Researcher: The target is the S1 motif domain-containing protein from Trichinella.

Target sequence: METYYDDISRLSLESSADEPPNLVIPGCVIVDGQKYLRGHGTYFNDNGELLVSTVGIAKKTNKFICIETVRSRYCGSVGDFVIGRVVEVLQKRWKVDVNARLNAILLLSSVNLPGGELVEDEQWMRENLVEGDLISAEVMSVYADGSLSLQLRDIHRKLNQGVLVSVPSFLIKKRKVHLHHFPCKITVSFGINGNIWIAPTDEEEKDCSSSGFMDIIQSLTYDTHDNIARFRNCCCLLAENKVMLFEKSLWLAYEYSLAYKVL

Starting minibinder sequence: GLREFLEELFEEFPDYFKDKGPDIFRKLMSGEMTPFDFLNMVLEDPNIEPKVRRRVLNRINDFMEEQVLLMQVREIFEEQLPGLKNN

Predicted complex (target, then binder):
Amino acid sequence: METYYDDISRLSLESSADEPPNLVIPGCVIVDGQKYLRGHGTYFNDNGELLVSTVGIAKKTNKFICIETVRSRYCGSVGDFVIGRVVEVLQKRWKVDVNARLNAILLLSSVNLPGGELVEDEQWMRENLVEGDLISAEVMSVYADGSLSLQLRDIHRKLNQGVLVSVPSFLIKKRKVHLHHFPCKITVSFGINGNIWIAPTDEEEKDCSSSGFMDIIQSLTYDTHDNIARFRNCCCLLAENKVMLFEKSLWLAYEYSLAYKVL
Amino acid sequence: GLREFLEELFEEFPDYFKDKGPDIFRKLMSGEMTPFDFLNMVLEDPNIEPKVRRRVLNRINDFMEEQVLLMQVREIFEEQLPGLKNN
């Protein structure tokens, strides 16, 4: 290719089938005679220019420009919502696997306590979070060695009665809302670290004050198990095909999957 | 679909689409203008407020992305998993 790729701050993408991969960095402007659409890792500025927001390989798909990162491991950023697994209980802290290079740290002081005054913090820790438990958390800070510090705004973010699906973190599309309640009474949490939690909607209590208890209970139990398995399989199917995972792609896949009994 | 998207978009930005909306709607529904042509028209409009331009561009982009997602999902199920279809 001629001079189109000799300016690292500017990238021109042609519709050629033989285009080489282009490594880009944040701040690169996508410039050429063709107009492109915003995909993952790009954004429009106020002038309507398309810029790169992450490091990776620029790829064109149906006029969308997406930046494919070269790593599957999570590179943490402050404010990110993540789903992790406790791997070690230590004095006044936990180590949590969040699919990053190093285990994250959850300090006891970063958990809102309900006011335990007479019990040692260590015993409360072991009664509430132990090795193997799943949590949803927010990245609070980054330590000097690159490990992440987490916070829990509510200890009730311990995850139960669901299925965890782990996908490469670059397939999770960043959204302002990470928790989604679907019409089929399933709640999905998209951890930006690539961990997706699929569970029954806990807040949806059927109005069981009526005489419909048995029918509602039987329908919920059967449909809930099927729906959780179907959402899990849809997540895996989307990930295998490198389709970005977020509420809309997952719901579309779920709806299509209903024509397929074995999924 | 396209009709619902345009109606919502014109309601969200009434000042910008007040005079332009009916013509844009007609051209898009007839196929005379594609959604990509619409996006380019907004990109090249010298009189649009920059913040409004960015918001409108994002809405058009989101609509087109949803249409591509539908195609991708359909292709996965219909072309890669045809032996698993129930009906």

Modeller: Nothing here is measured: the structures and all effects on binding are computed predictions.

Researcher: The first design combines Asn58Leu and Phe77Tyr, both in the binder's fourth helix. How does it fare?

Modeller: It is expected to be a weaker binder, so the start remains the running best. Originally, Asn58 hydrogen-bonds to target Arg38, while Phe77 rests among target Leu237, Ala253, Tyr256, Ser257 and Tyr260. A leucine side chain cannot make that bond, and tyrosine's hydroxyl may fit poorly in a largely hydrophobic site. The variant cannot be placed reliably on the target, however, and either swap could be responsible.

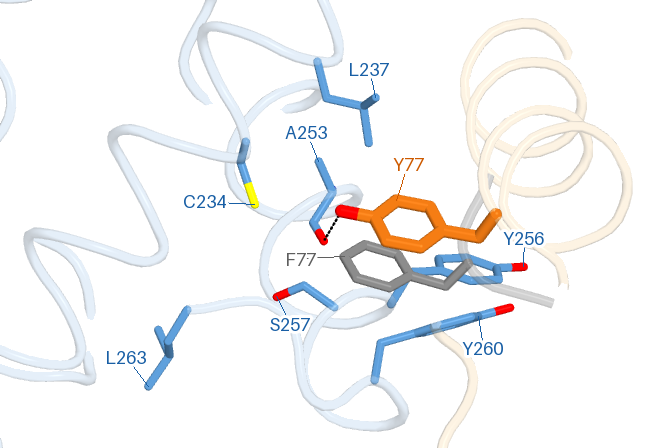
Phe77Tyr is shown near target Leu237, Tyr256 and Tyr260, with the old side chain gray, the new one orange and target residues blue. Here and below, any dashes link polar atoms that lie close in one sampled model; the text goes by what most predictions agree on, which may be fewer bonds.

Researcher: What about Leu84Ser, in the loop at the binder's tail?

Modeller: That is predicted to be tolerated, with no gain, so it is not kept. Leu84 only grazes target Tyr260 and Lys261, and serine still brushes Tyr260. There is probably little packing here for a smaller, polar side chain to lose.

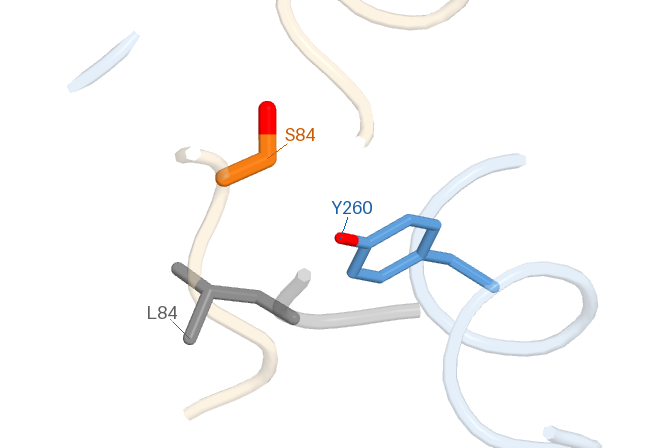
Leu84Ser is shown beside target Tyr260, with the old binder laid onto the new pose.

Researcher: And Phe77Val together with Glu78Val, late in the fourth helix?

Modeller: The pair is expected to hurt and is dropped. Valine is probably too short to fill the space that Phe77 occupies between target Leu237, Tyr256 and Tyr260, whereas Glu78 only skims those tyrosines. That casts suspicion on position 77, but the swaps come together and the new binding geometry is too uncertain to interpret.

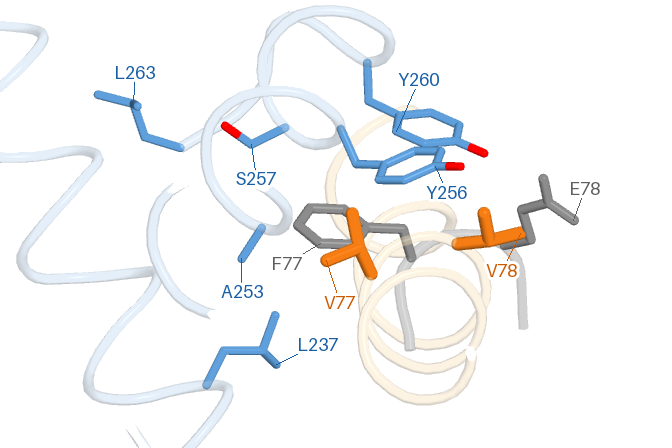
Phe77Val and Glu78Val are shown with target Leu237, Ala253, Tyr256 and Tyr260.

Researcher: What does Leu57Ile do, earlier in that helix?

Modeller: It is expected to neither help nor hurt, and leucine stays. Both isomers lie against Phe44 on a target strand, suggesting that the ring accepts either hydrophobic shape. Binder Asn61 loses its contact with that ring at no apparent cost.

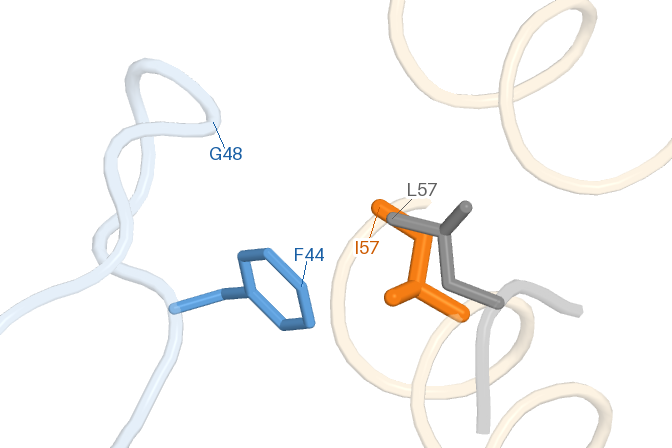
Leu57Ile is shown with target Phe44 and Gly48.

Researcher: How does Arg74His, also in the fourth helix, compare?

Modeller: This design is expected to bind about as well as the running best, which keeps its arginine. Arg74 leans on target Tyr256, and histidine preserves that contact while adding a hydrogen bond. Binder Glu66 also gains a salt bridge to target Arg175, so extra contacts alone do not guarantee a better prediction.

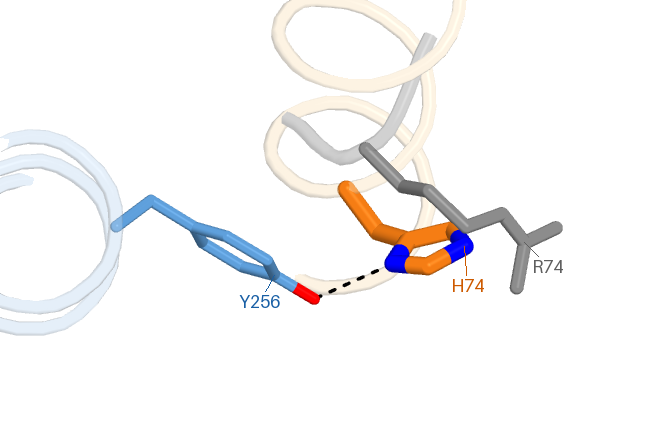
Arg74His is shown beside target Tyr256.

Researcher: In the binder's third helix, what happens with Phe36Tyr?

Modeller: The swap is predicted to be tolerated, without benefit, and is left out. Phe36 sits against target Lys35, Leu37 and Lys63, while the more polar tyrosine finds no consistent partner. Binder Leu57 also loses touch with target Phe44. The contacts do not explain why these losses leave the outcome about the same.

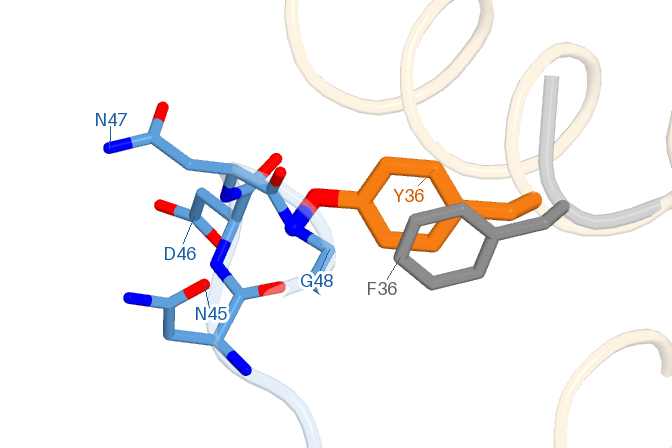
Phe36Tyr is shown with target Asn45, Asp46, Asn47 and Gly48, with the old binder laid onto the new pose.

Researcher: What about Val68Phe, midway along the fourth helix?

Modeller: It is expected to help, and this design becomes the running best. Valine reaches only target Phe64, whereas phenylalanine also covers Thr61 and Asn62. The larger ring plausibly buries more of this surface while giving Phe64 an aromatic partner. Farther away, binder Leu43 and Glu44 pick up contacts with target Lys35.

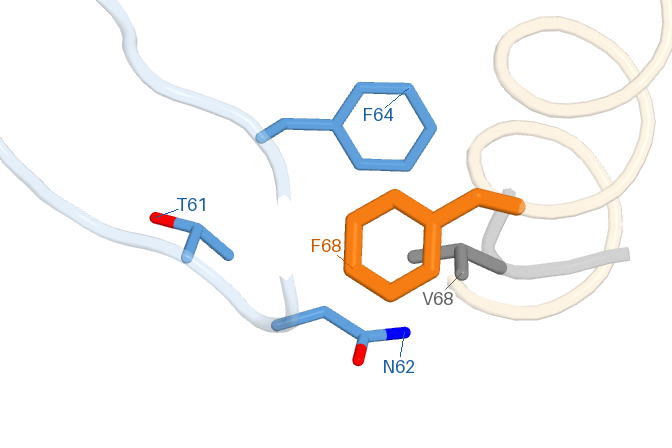
Val68Phe is shown with target Thr61, Asn62 and Phe64.

Researcher: And Arg54Glu, near the beginning of that helix?

Modeller: That is predicted to be damaging, so arginine stays. Arg54 lies along target Phe44, Asn45 and Asp46 and forms a salt bridge with the aspartate. Glutamate puts a negative charge beside Asp46, probably turning attraction into repulsion. The binder's Asn40, Leu43 and Glu44 also lose their contacts with target Lys35.

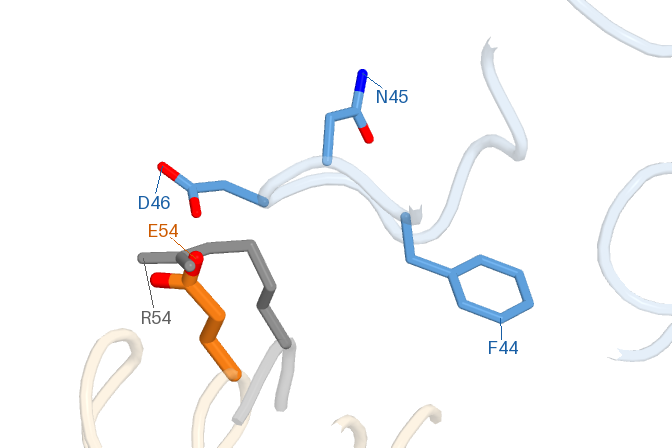
Arg54Glu is shown with target Phe44, Asn45 and Asp46.

Researcher: How do Leu70Met and Ile76Leu fare together in the fourth helix?

Modeller: The design is expected to be a stronger binder, and both swaps join Phe68 in the running best. Met70 keeps leucine's contacts with target Lys248 and Leu252 but loses Ser249. Leu76 meets target Leu237 and Asn241, just as isoleucine does. A subtly better hydrophobic fit is possible, but the contacts offer no clear explanation, and neither swap can take the credit alone.

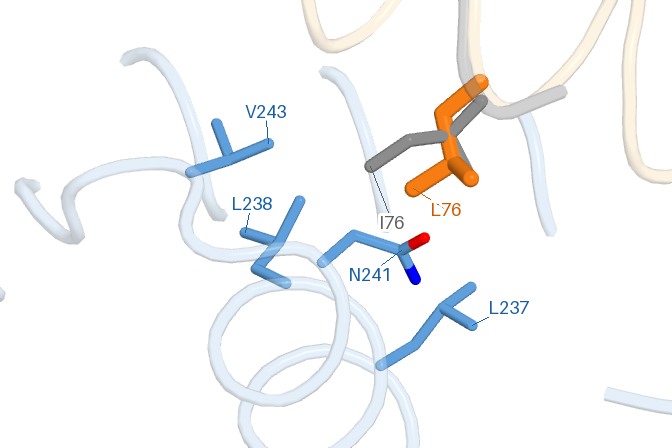
Ile76Leu is shown with target Leu237, Leu238, Asn241 and Val243.

Researcher: What does Leu76Asn do to that design?

Modeller: It is expected to hurt badly, and leucine is retained. Asparagine still touches target Asn241 but no longer Leu237, and binder Glu78 loses its hydrogen bond to target Tyr256. Asparagine is not much smaller than leucine, so polarity is the likely problem: an amide gives up favorable contact with water and gets little back from a hydrophobic neighbor.

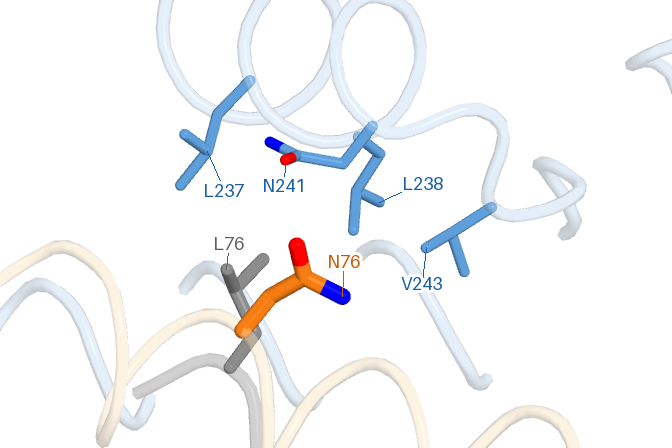
Leu76Asn is shown with target Leu237, Leu238, Asn241 and Val243.

Researcher: What about Asp62Gln with Glu78Val, along the same helix?

Modeller: Together they are predicted to be damaging, and neither is carried forward. Asp62 forms a salt bridge with target Arg38, which neutral glutamine hardly reaches. Glu78 hydrogen-bonds to target Tyr256 in the running best, whereas valine cannot and rests against Tyr260 instead. Each swap removes a polar interaction, so either or both could account for the decline.

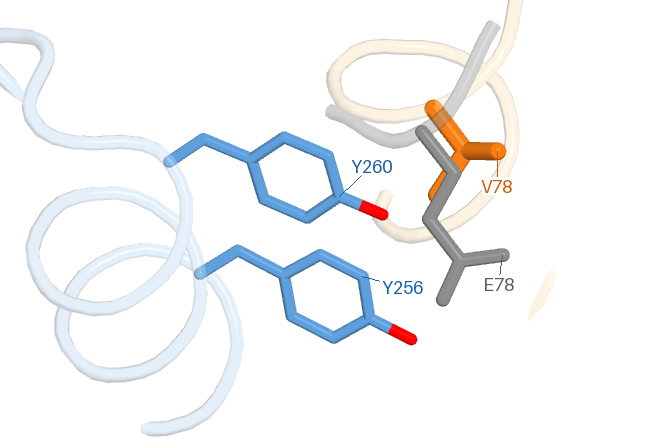
Glu78Val is shown with target Tyr256 and Tyr260.

Researcher: Back in the third helix, how does Leu43Arg do?

Modeller: It is predicted to be advantageous and enters the running best. Leucine touches target Gln34 and Gly48. Arginine keeps those contacts and hydrogen-bonds to the target backbone at Gly33, Tyr36 and Gly48. Its long stem and hydrogen-donating tip seem well suited to accessible backbone carbonyls. Binder Asn40 also gains a hydrogen bond to the backbone of target Gln34.

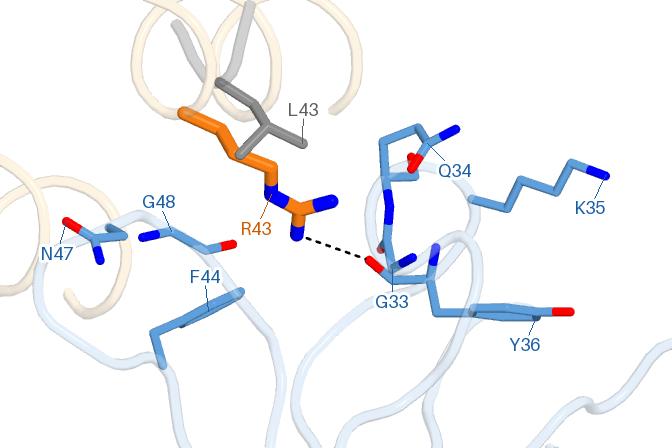
Leu43Arg is shown with target Gly33, Gln34, Tyr36 and Gly48.

Researcher: And Leu81Gln, in the tail loop?

Modeller: Little change in binding is expected, so the running best stands. Both side chains rest on target Tyr260, which suggests that this contact does not need a strictly hydrophobic partner. Binder Phe77 loses a backbone hydrogen bond with Tyr260 but gains contact with target Val262.

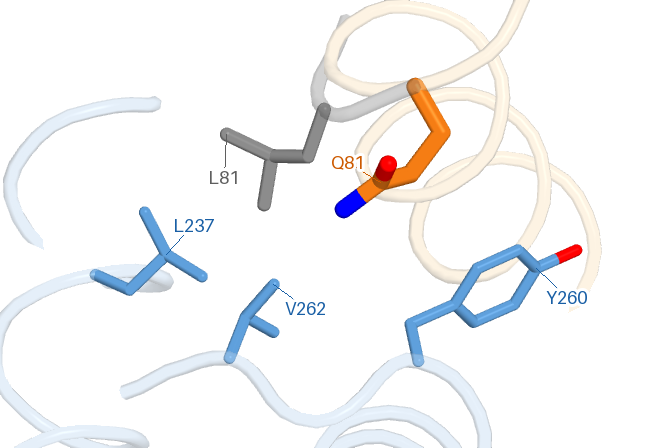
Leu81Gln is shown with target Leu237, Tyr260 and Val262.

Researcher: What happens with Phe36Met in the third helix and Met70Leu in the fourth?

Modeller: This design is expected to be a weaker binder and is set aside. Met36 keeps the ring's contacts with target Lys35 and Leu37 but trades Lys63 for Tyr36. Leu70 touches target Lys248 and Leu252, as methionine does. Losing the flat ring at 36 or methionine's flexibility at 70 could matter, but these similar contacts do not settle the cause.

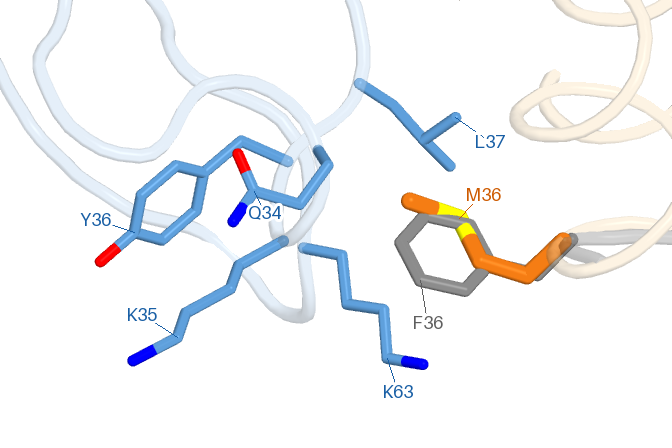
Phe36Met is shown with target Lys35, Tyr36, Leu37 and Lys63.

Researcher: How about Lys51Glu with Arg53Ala, early in the fourth helix?

Modeller: The combination is expected to hurt, so neither swap is kept. Lys51 only brushes target Asp46, while Arg53 hydrogen-bonds to that residue's backbone and lies against target Asn47. Neither replacement holds a lasting contact, and binder Arg54 loses its packing against target Phe44 and Asn45. The lost hydrogen bond and the reduced positive charge near Asp46 are both plausible causes, which this design cannot separate.

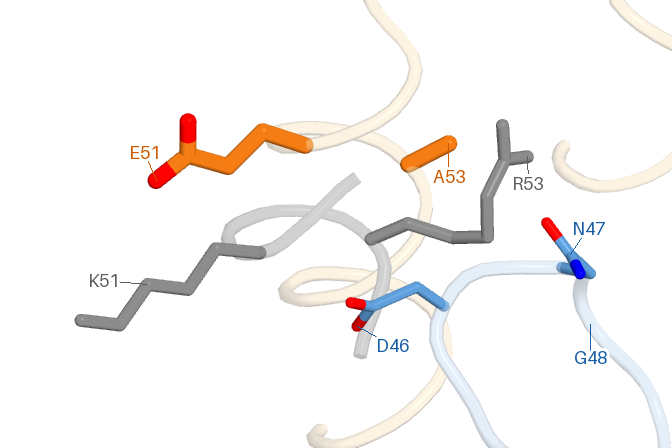
Arg53Ala and Lys51Glu are shown with target Asp46, Asn47 and Gly48.

Researcher: Which design ranks highest overall?

Modeller: The one carrying Leu43Arg, Val68Phe, Leu70Met and Ile76Leu. It is expected to be a much stronger binder than the start, and its interface is predicted with confidence.

Its sequence is: GLREFLEELFEEFPDYFKDKGPDIFRKLMSGEMTPFDFLNMVREDPNIEPKVRRRVLNRINDFMEEQFLMMQVRELFEEQLPGLKNN

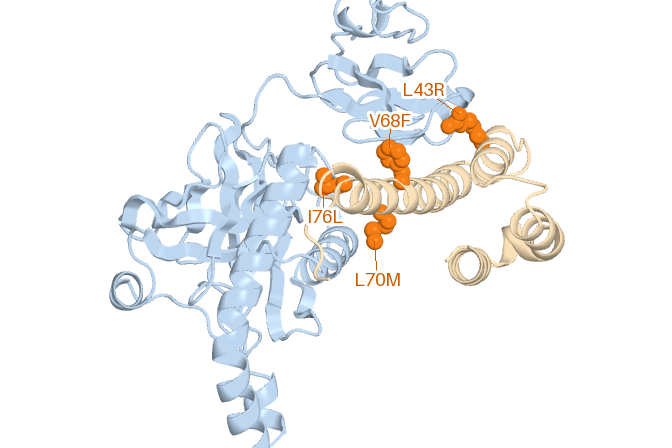
The whole final complex is shown with the target pale blue, the binder pale orange and the side chains that differ from the start as orange spheres.

Researcher: What does this target want from a binder?

Modeller: The predictions favor a long helix with hydrophobic packing along its later half. That means a large aromatic side chain at binder position 68 against target Phe64, and leucine at 76 against target Leu237, accompanied by methionine at 70. Phenylalanine at 77 is well embedded beside target Tyr256 and Tyr260, though its importance is inferred from paired swaps.

They also favor arginine at binder position 43 to bond with the target backbone, and at 54 to pair with target Asp46. With less certainty, again from paired swaps, they favor keeping binder Arg53, Asn58, Asp62 and Glu78 for their polar contacts with target Asp46, Arg38 and Tyr256. Binder positions 57, 74, 81 and 84 accept the alternatives tried, as does 36 with tyrosine. The clearest things to avoid, in these predictions, are a negative charge at 54 and, above all, a polar side chain such as asparagine at 76.